# Side-chain substitutions in a nanobody against ribosomal protein bS6

The target was the small ribosomal subunit protein bS6 from Bacillota.

Target sequence: MNKYEVMFIAKPLEEAEVDPIVELVSNLLTKNGCTIEKVDRWGKRHLAYPVKKQADGYYVLINFEGEPDVIKEIDRVIKIHDTILKHLIVKIDE

Starting nanobody, numbered sequentially rather than by an antibody scheme: EVQLVESGGGLVKPGGSLRLSCAASGFTFSNYAMAWFRQAPGKEREFVSAISRSGRTKYADSVKGRFTISRDNAKNSLYLQMNSLRAEDTAVYYCAATALSVFSEETVFAAVWGQGTLVTVSS

In silico complex, binder last:
């Protein structure tokens, strides 16, 4: 088990419309045997550059623990969802 | 209010040194990875250096051996010591923060930006 964090930027939707996106990512993590430690919603922010024709994005950070061998699959599945503009998974080794 | 304020920029001759500071307020500084970026006239903002929450450092190839990033969590401050300055180091230098444990070179993952401080290296 390693500690990870994922930051994803969703389309700049209202809170109620973001809830299912957060749930989708959270369920993907738990389905792959991960334990979620914290979900932190930063909310809508102006993007440094447009992504998928959006000027704004909704930022979410999730801290989780999981086995290294599931990270590639999690990364792949997040990448194919068109409601998620960008994401990054980071291993915490501090 | 979350704020980053850079200082220490100025005019310096080639071969000289400057020390940039970035004062942070409105957030728990020790929870953030920090970075310096720079933007020369007519160019895109480029990565200079980053320091993780735990103090691990990263540098762009163009500045390795000349620049040193550091942080003082007690003073909520980030620093960049710039030595052996060259004309191509002329730019506005920006301080940035992210909630990720390490800094991505992609600017979209930065949560907070400062206003910038101008560094001019000229004879």
């Amino acid at each position: 088990m390693n500690k990870y964090e994922v930051m994803f930027i969703a389309k700049p939707l209202e809170e109620a419309e973001v809830d299912p996106i957060v749930e989708l990512v959270s369920n993907l993590l738990t389905k792959n045997g991960c334990t979620i430690e914290k979900v932190d919603r930063w909310g809508k922010r102006h993007l440094a550059y447009p992504v998928k024709k959006q000027a704004d994005g909704y930022y979410v950070l999730i801290n989780f623990e999981g086995e290294p061998d599931v990270i590639k699959e999690i990364d792949r599945v997040i990448k194919i969802h068109d409601t998620i503009l960008k994401h990054l998974i980071v291993k915490i080794d501090e | 209010e979350v704020q980053l304020v850079e200082s220490g920029g100025g005019l310096v001759k080639p071969g000289g040194s400057l020390r940039l500071s970035c004062a942070a307020s409105g957030f728990t500084f020790s929870n953030y990875a920090m970075a310096w970026f720079r933007q020369a006239p007519g160019k895109e903002r480029e990565f200079v250096s980053a320091i993780s929450r735990s103090g691990r450092t990263k540098y762009a190839d163009s500045v390795k051996g000349r620049f040193t990033i550091s942080r003082d969590n007690a003073k909520n401050s980030l620093y960049l010591q710039m030595n052996s300055l060259r004309a191509e180091d002329t730019a506005v230098y920006y301080c940035a923060a992210t909630a990720l444990s390490v800094f991505s070179e992609e600017t979209v993952f930065a949560a907070v930006w400062g206003q910038g401080t101008l560094v001019t290296v000229s004879s």

All complexes described here were modelled, and all binding outcomes were predicted from them rather than measured.

## 1. Serine 54 to glycine

The serine 54 to glycine mutant was compared with the starting nanobody, and its predicted binding was judged equivalent. Ser54, in the binder's CDR2 loop, had rested against the target's Glu94 and hydrogen-bonded to it, whereas glycine made no lasting contact. That polar interaction apparently contributed little. The starting design remained the current lead.

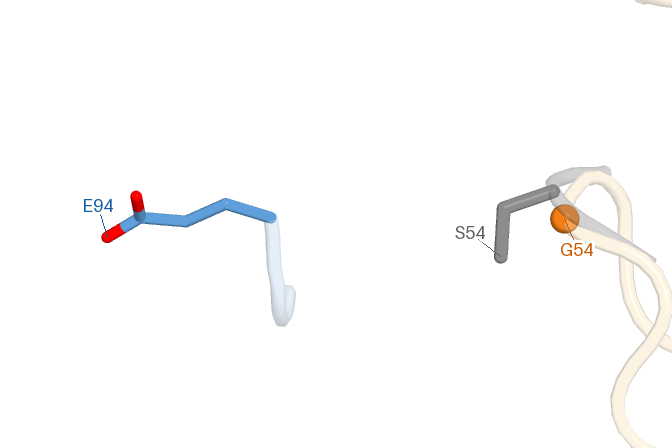
Serine 54 to glycine, with the old side chain in gray, the new residue in orange and the target's Glu94 in blue. Throughout, dashed lines are the polar contacts of just the one model drawn; only those that persist from model to model count as bonds in the text.

## 2. Glutamate 106 to tyrosine and valine 108 to alanine

With glutamate 106 to tyrosine and valine 108 to alanine, both in CDR3, predicted binding came out weaker than for the current lead. Glu106 had formed a salt bridge with the target's Lys86. Val108 had lain against the target's Ile9, Leu47 and Tyr49, with a backbone hydrogen bond to Tyr59. The mutant could not be placed reliably on the target, so lost charge pairing and lost nonpolar surface both remained possible causes.

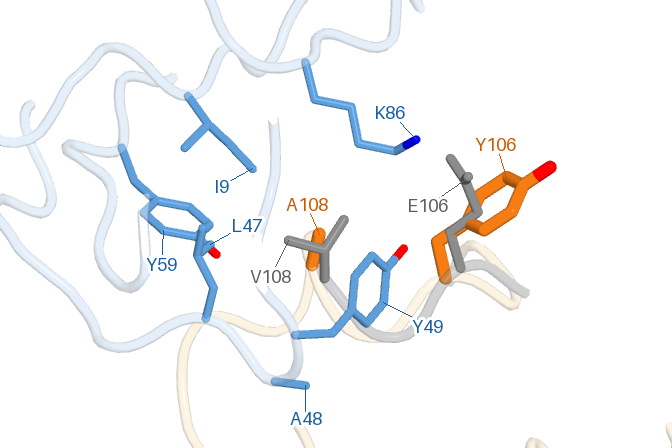
Glutamate 106 to tyrosine and valine 108 to alanine, with the target's Ile9, Leu47, Tyr49 and Lys86.

## 3. Phenylalanine 109 to isoleucine

Predicted affinity for phenylalanine 109 to isoleucine showed a decline from the current lead. This CDR3 ring had covered the target's Met7, Ile9, Lys86, His87 and Leu88, all on strands. Modelling gave no trustworthy arrangement for the mutant, but a smaller, branched side chain would plausibly cover such a surface less well than a flat ring.

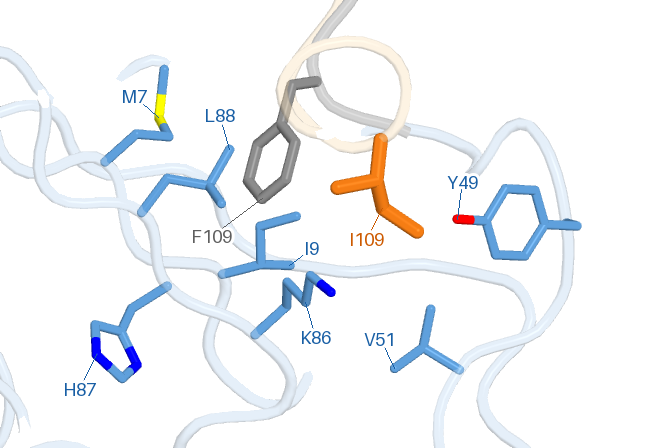
Phenylalanine 109 to isoleucine, with the target's Met7, Ile9, Lys86, His87 and Leu88.

## 4. Serine 54 to histidine and valine 108 to isoleucine

A mutant combining serine 54 to histidine with valine 108 to isoleucine was predicted to bind better than the current lead. His54 made no persistent contact, and the binder's Glu106 lost its salt bridge. Ile108 kept the target's Leu47 and Tyr49 and the backbone bond to Tyr59, though not Ile9. Its extra carbon may have improved the nonpolar fit, but the contacts did not explain the gain, and neither substitution was tested alone. Both were carried forward.

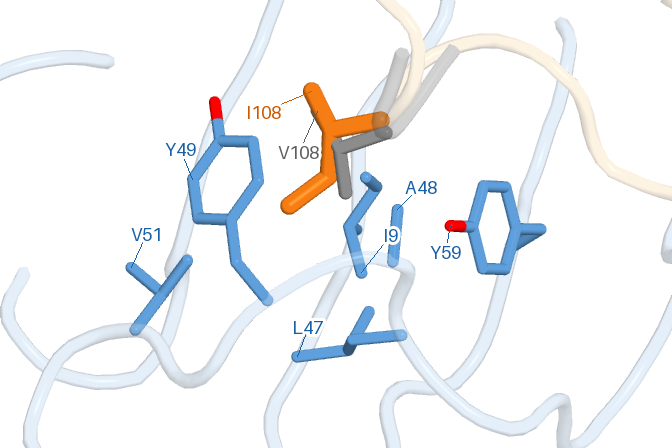
Valine 108 to isoleucine, with the target's Ile9, Leu47, Tyr49 and Tyr59.

## 5. Alanine 111 to valine

With alanine 111 to valine, in CDR3, computed binding came out stronger than for the current lead. Like alanine, valine leaned on the target's Trp42, and it recovered a backbone hydrogen bond to the target's Arg45 seen in the starting design. The binder's Ile108 also reached the target's Ile9. The branched side chain may have seated the whole loop better, and it was kept.

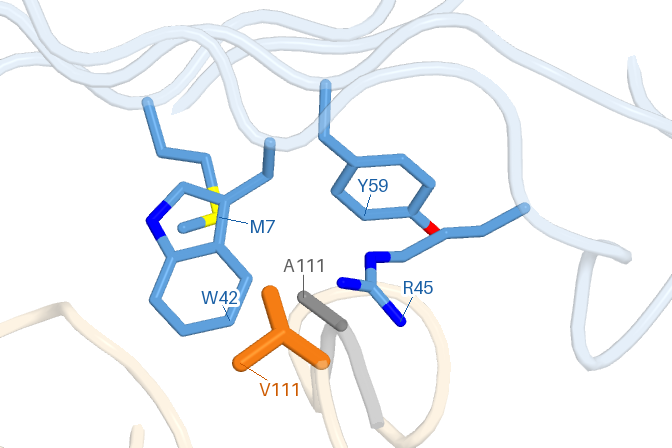
Alanine 111 to valine, with the target's Trp42, Arg45 and Tyr59.

## 6. Leucine 100 to isoleucine

Expected affinity for leucine 100 to isoleucine fell below that of the current lead. Leu100, in CDR3, had touched the target's Glu5 and Met7, while isoleucine retained only Glu5. Because the two side chains are isomers, the loss pointed to shape, with a branch nearer the backbone apparently fitting less well. Leucine stayed.

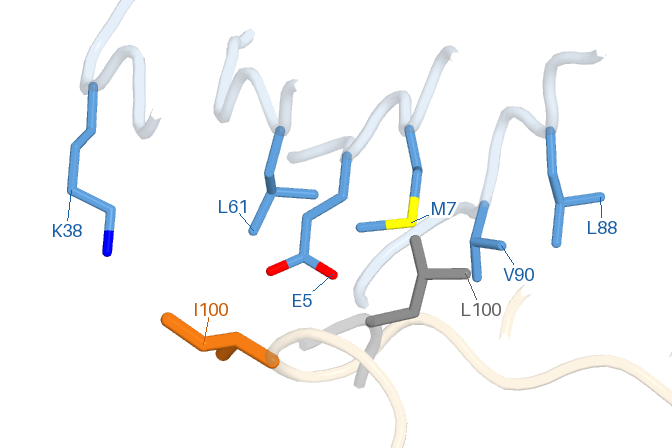
Leucine 100 to isoleucine, with the target's Glu5 and Met7.

## 7. Glutamate 106 to isoleucine and isoleucine 108 to glutamate

The mutant bearing glutamate 106 to isoleucine and isoleucine 108 to glutamate was set against the current lead, and its predicted binding was judged far worse. Glu106 had again paired with the target's Lys86 in the lead's model, but Ile106 only grazed it. Glu108 left the target's Ile9, Leu47 and Tyr49 for Val51, remaining beside Lys86. A new backbone hydrogen bond from the binder's own Arg45 to the target's Tyr49 did not compensate. Charge at a largely nonpolar site was a likely cost, although the substitutions were not separated.

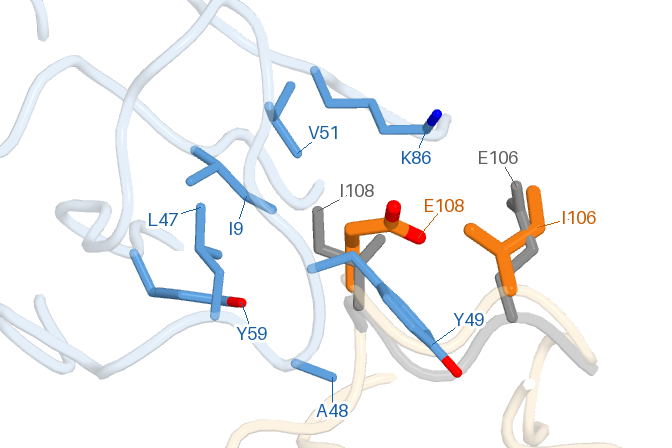
Glutamate 106 to isoleucine and isoleucine 108 to glutamate, with the target's Ile9, Leu47, Tyr49, Val51 and Lys86.

## 8. Threonine 107 to tyrosine and isoleucine 108 to lysine

With threonine 107 to tyrosine and isoleucine 108 to lysine, modelled binding came out far weaker than for the current lead. CDR3 position 107 only brushed the target with either residue. Lys108, like glutamate before it, gave up the target's Ile9, Leu47 and Tyr49, and it brought a positive charge close to the target's Lys86. Lost packing and repulsion offered a plausible explanation, without excluding a cost from Tyr107.

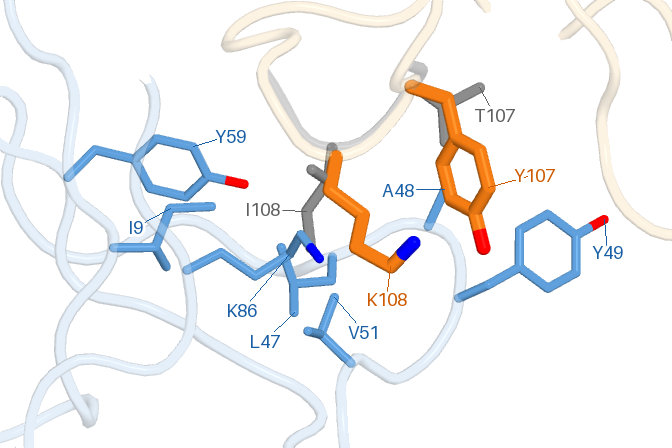
Threonine 107 to tyrosine and isoleucine 108 to lysine, with the target's Ala48, Tyr49, Val51 and Lys86.

## 9. Isoleucine 108 to arginine

Predicted affinity for isoleucine 108 to arginine showed a steep decline from the current lead. Arginine hydrogen-bonded to the target's Tyr49 and preserved the backbone bond to Tyr59, but it lost Ile9 and Leu47 and placed like charge near Lys86. Made alone, this substitution supported the inference that a long, charged side chain was ill suited to the site.

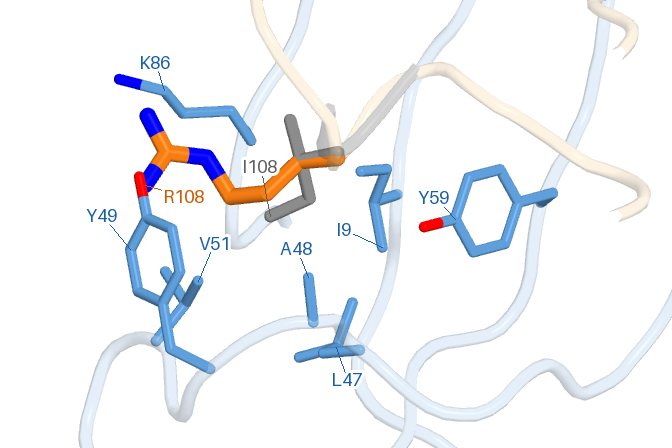
Isoleucine 108 to arginine, with the target's Ile9, Leu47, Tyr49, Tyr59 and Lys86.

## 10. Alanine 99 to proline

The alanine 99 to proline mutant was weighed against the current lead, and its predicted binding was judged better. Ala99, in CDR3, had met only the target's Trp42, whereas the proline ring also reached Met7 and Leu61. It probably filled nonpolar space, and its restricted backbone may have steadied the loop. Pro99 joined the lead.

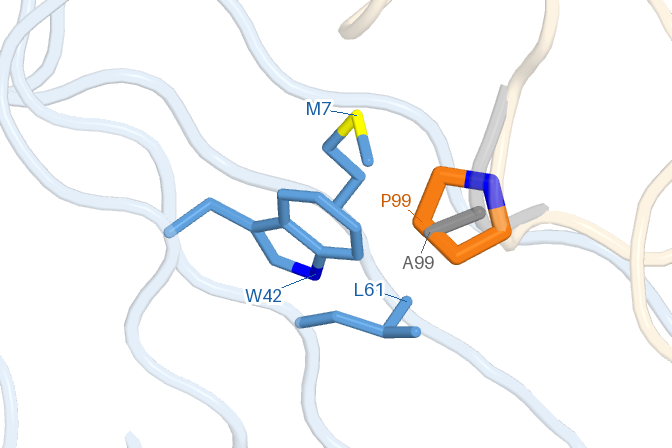
Alanine 99 to proline, with the target's Met7, Trp42 and Leu61.

## 11. Phenylalanine 109 to asparagine

With phenylalanine 109 to asparagine, computed binding came out far weaker than for the current lead. Asparagine held on to the target's Met7 but lost Ile9, Lys86, His87 and Leu88. A small polar amide seemed unable to replace the broad nonpolar face of the ring, in keeping with the earlier result for isoleucine.

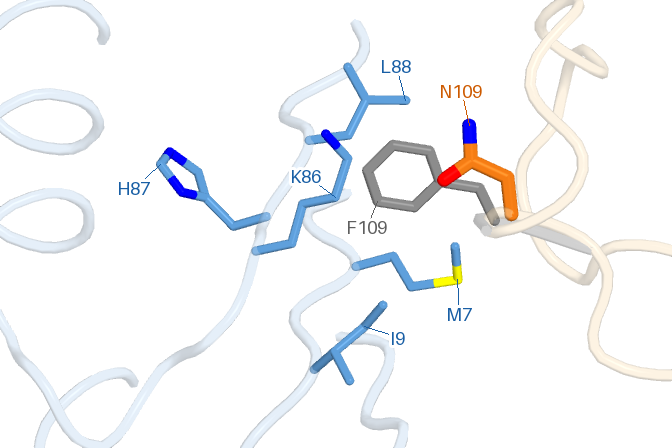
Phenylalanine 109 to asparagine, with the target's Met7, Ile9, Lys86, His87 and Leu88.

## 12. Valine 111 to aspartate

Expected affinity for valine 111 to aspartate dropped far below that of the current lead. Valine had nestled against the target's Trp42, Arg45 and Tyr59. Aspartate kept Trp42 and formed a salt bridge with Arg45, but lost the backbone bond to that residue and the Tyr59 contact. The binder's Tyr32 also parted from the target's Trp42, and its Pro99 from Met7 and Leu61. The new ion pair apparently could not repay this wider loss of packing.

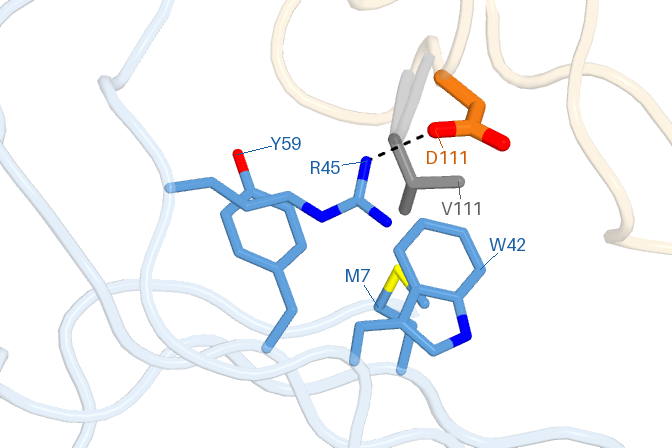
Valine 111 to aspartate, with the target's Met7, Trp42, Arg45 and Tyr59.

## 13. Leucine 100 to isoleucine and isoleucine 108 to leucine

The mutant pairing leucine 100 to isoleucine with isoleucine 108 to leucine was predicted to bind far worse than the current lead. Ile100 this time kept the target's Glu5 and Met7 and added Val90. Leu108 exchanged the target's Ile9 for Val51, and the binder's Glu106 gained a hydrogen bond to the target's Tyr49. These contacts did not account for so large a decline. Ile100 had already been unfavorable alone, so Leu108 could not take all the blame.

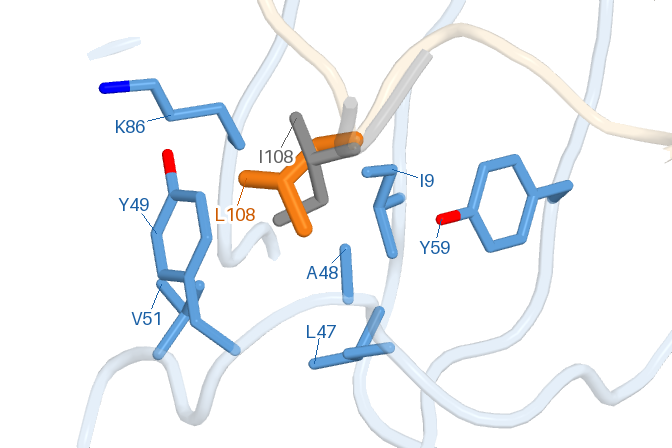
Isoleucine 108 to leucine, with the target's Ile9, Leu47, Tyr49 and Val51.

## 14. Leucine 100 to tryptophan

With leucine 100 to tryptophan, predicted binding came out far weaker than for the current lead. The indole stayed on the target's Met7 and reached Leu61 and Leu88, but left Glu5. The new hydrophobic contacts gave no obvious reason for the loss, though the ring may have been too bulky for a site that suited leucine.

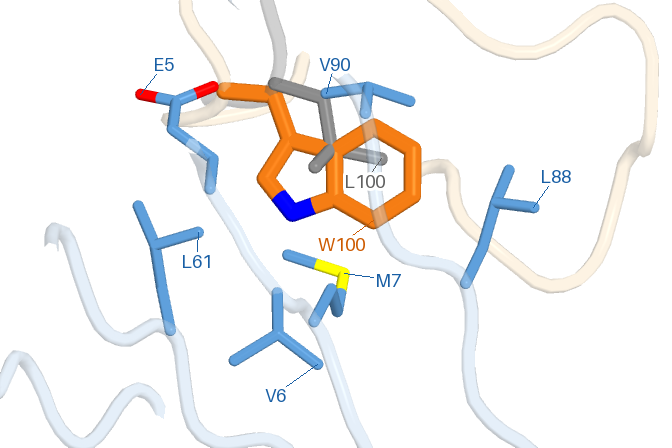
Leucine 100 to tryptophan, with the target's Glu5, Met7, Leu61 and Leu88.

## 15. Tyrosine 32 to phenylalanine

Computed affinity for tyrosine 32 to phenylalanine showed an improvement over the current lead. Either ring at this CDR1 position lay against the target's Trp42, so the contacts left the gain unexplained. Removing the hydroxyl may have lowered the cost of shedding water beside the indole. Phe32 was carried forward.

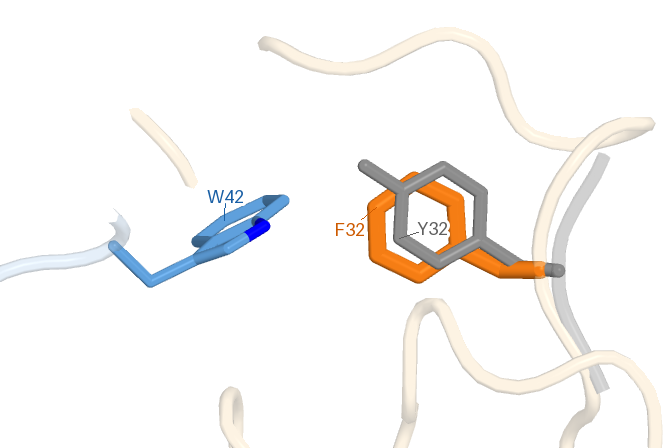
Tyrosine 32 to phenylalanine, with the target's Trp42.

## 16. Glutamate 106 to aspartate and threonine 107 to alanine

The mutant with glutamate 106 to aspartate and threonine 107 to alanine was compared with the current lead, and its predicted binding was judged better. Glu106 had by now only skimmed the target's Tyr49 and Lys86, whereas the shorter aspartate settled against Tyr49 and hydrogen-bonded to it. Position 107 stayed marginal, with alanine just reaching the target's Ala48. The Tyr49 interaction was a plausible contributor, but the gain belonged to the pair, and both were kept.

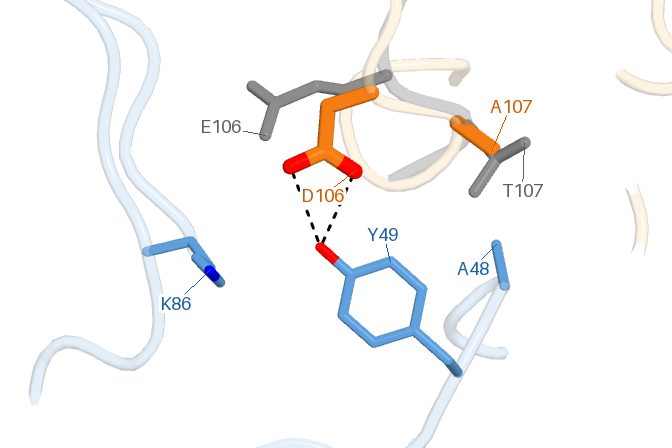
Glutamate 106 to aspartate and threonine 107 to alanine, with the target's Ala48, Tyr49 and Lys86.

## 17. Isoleucine 108 to threonine

With isoleucine 108 to threonine, modelled binding came out about equal to that of the current lead. Threonine lost the target's Ile9 and Leu47 but hydrogen-bonded to Lys86. The binder's Asp106 gained a salt bridge to that lysine while ceasing to rest on the target's Tyr49. Polar gains seemed to offset nonpolar losses for this uncharged residue, which is beta-branched like valine and isoleucine. The lead retained Ile108.

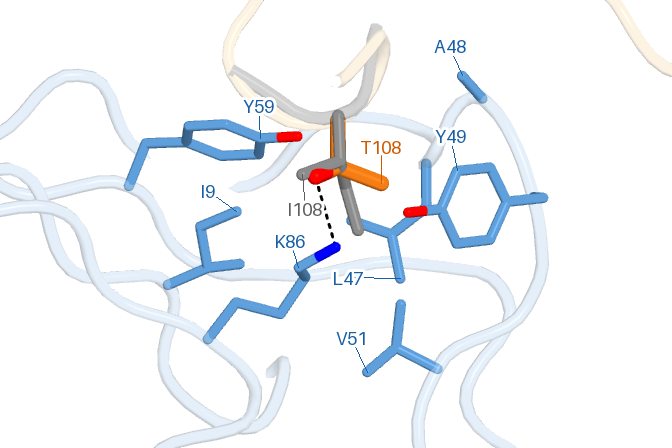
Isoleucine 108 to threonine, with the target's Ile9, Leu47, Tyr49 and Lys86.

## 18. Leucine 100 to phenylalanine and phenylalanine 109 to leucine

Predicted affinity for leucine 100 to phenylalanine together with phenylalanine 109 to leucine showed a large decline from the current lead. Phe100 added the target's Val6, Leu61, Leu88 and Val90 to its contacts, but Leu109 kept only Met7. The binder's Val102 and Val111 also lost their packing against the target's Val90 and Arg45, respectively. Moving the ring along the loop apparently disturbed the overall fit, though neither substitution was isolated.

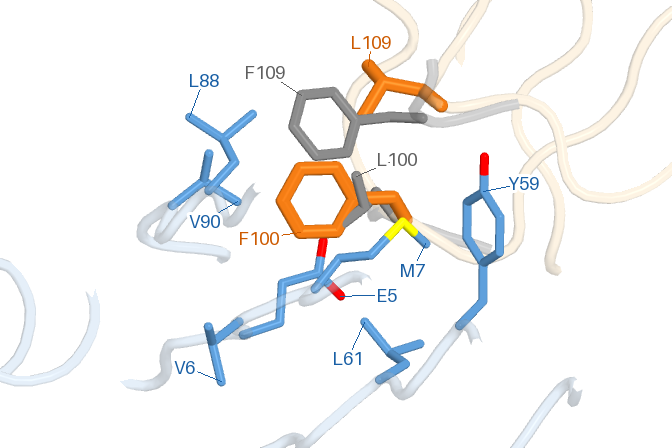
Leucine 100 to phenylalanine and phenylalanine 109 to leucine, with the target's Met7, Leu61, Leu88 and Val90.

## 19. Proline 99 to histidine

The proline 99 to histidine mutant was set against the current lead, and its predicted binding was judged worse. Histidine maintained contact with the target's Trp42 and Leu61 but not Met7, and the binder's Val111 no longer pressed against the target's Arg45. The larger, more polar ring probably fitted less snugly, and it lacked proline's backbone restraint. Proline stayed.

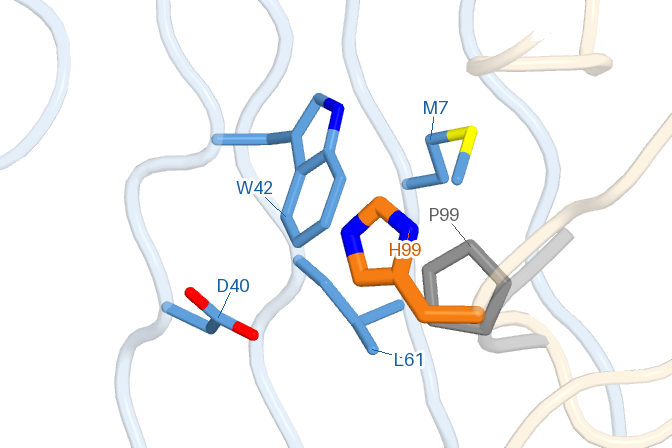
Proline 99 to histidine, with the target's Met7, Trp42 and Leu61.

## The resulting design and the preferences of bS6

The best design overall was the mutant from trial 16, which differed from the start by Phe32, His54, Pro99, Asp106, Ala107, Ile108 and Val111. It was predicted to bind far better than the starting nanobody, and its interface was modelled with confidence.

Final sequence: EVQLVESGGGLVKPGGSLRLSCAASGFTFSNFAMAWFRQAPGKEREFVSAISRHGRTKYADSVKGRFTISRDNAKNSLYLQMNSLRAEDTAVYYCAATPLSVFSEDAIFAVVWGQGTLVTVSS

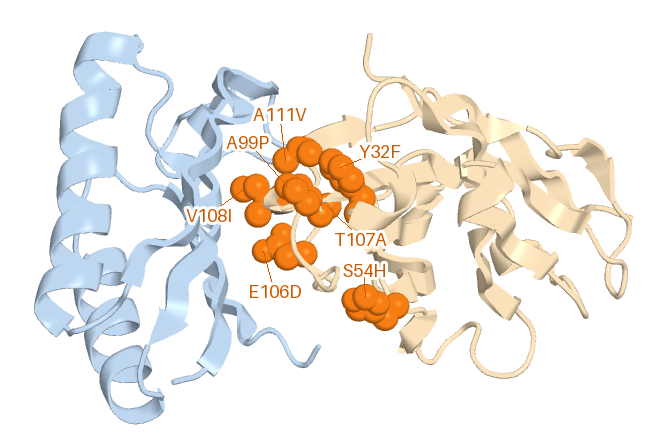
The whole final complex, with the target in pale blue, the binder in pale orange and the side chains that differ from the start as orange spheres.

The predictions favored a largely nonpolar CDR3 fitted closely to the target's strands and adjoining loop. They called for phenylalanine at binder position 109, over the target's Met7, Ile9 and Lys86 to Leu88, and for leucine at 100, beside Glu5 and Met7. Position 108 suited an uncharged, beta-branched residue, either isoleucine against the target's Ile9, Leu47 and Tyr49 or threonine bonding to Lys86. The target's Trp42 was best surrounded by the binder's Phe32 and the compact Pro99 and Val111.

Polar interactions completed the favored interface: backbone bonds from binder positions 108 and 111 to the target's Tyr59 and Arg45, and a hydrogen bond from Asp106, introduced with Ala107, to the target's Tyr49. The binder's Ser101 bonded to the target's Glu5 and its Val102 lay on Val90, though neither was varied.

The predictions argued against charge at 108 or 111, even where a salt bridge formed, against smaller side chains at 109, and against beta-branching or bulky aromatic rings at 100. They favored side chains of matching shape over those that merely touched more of the target.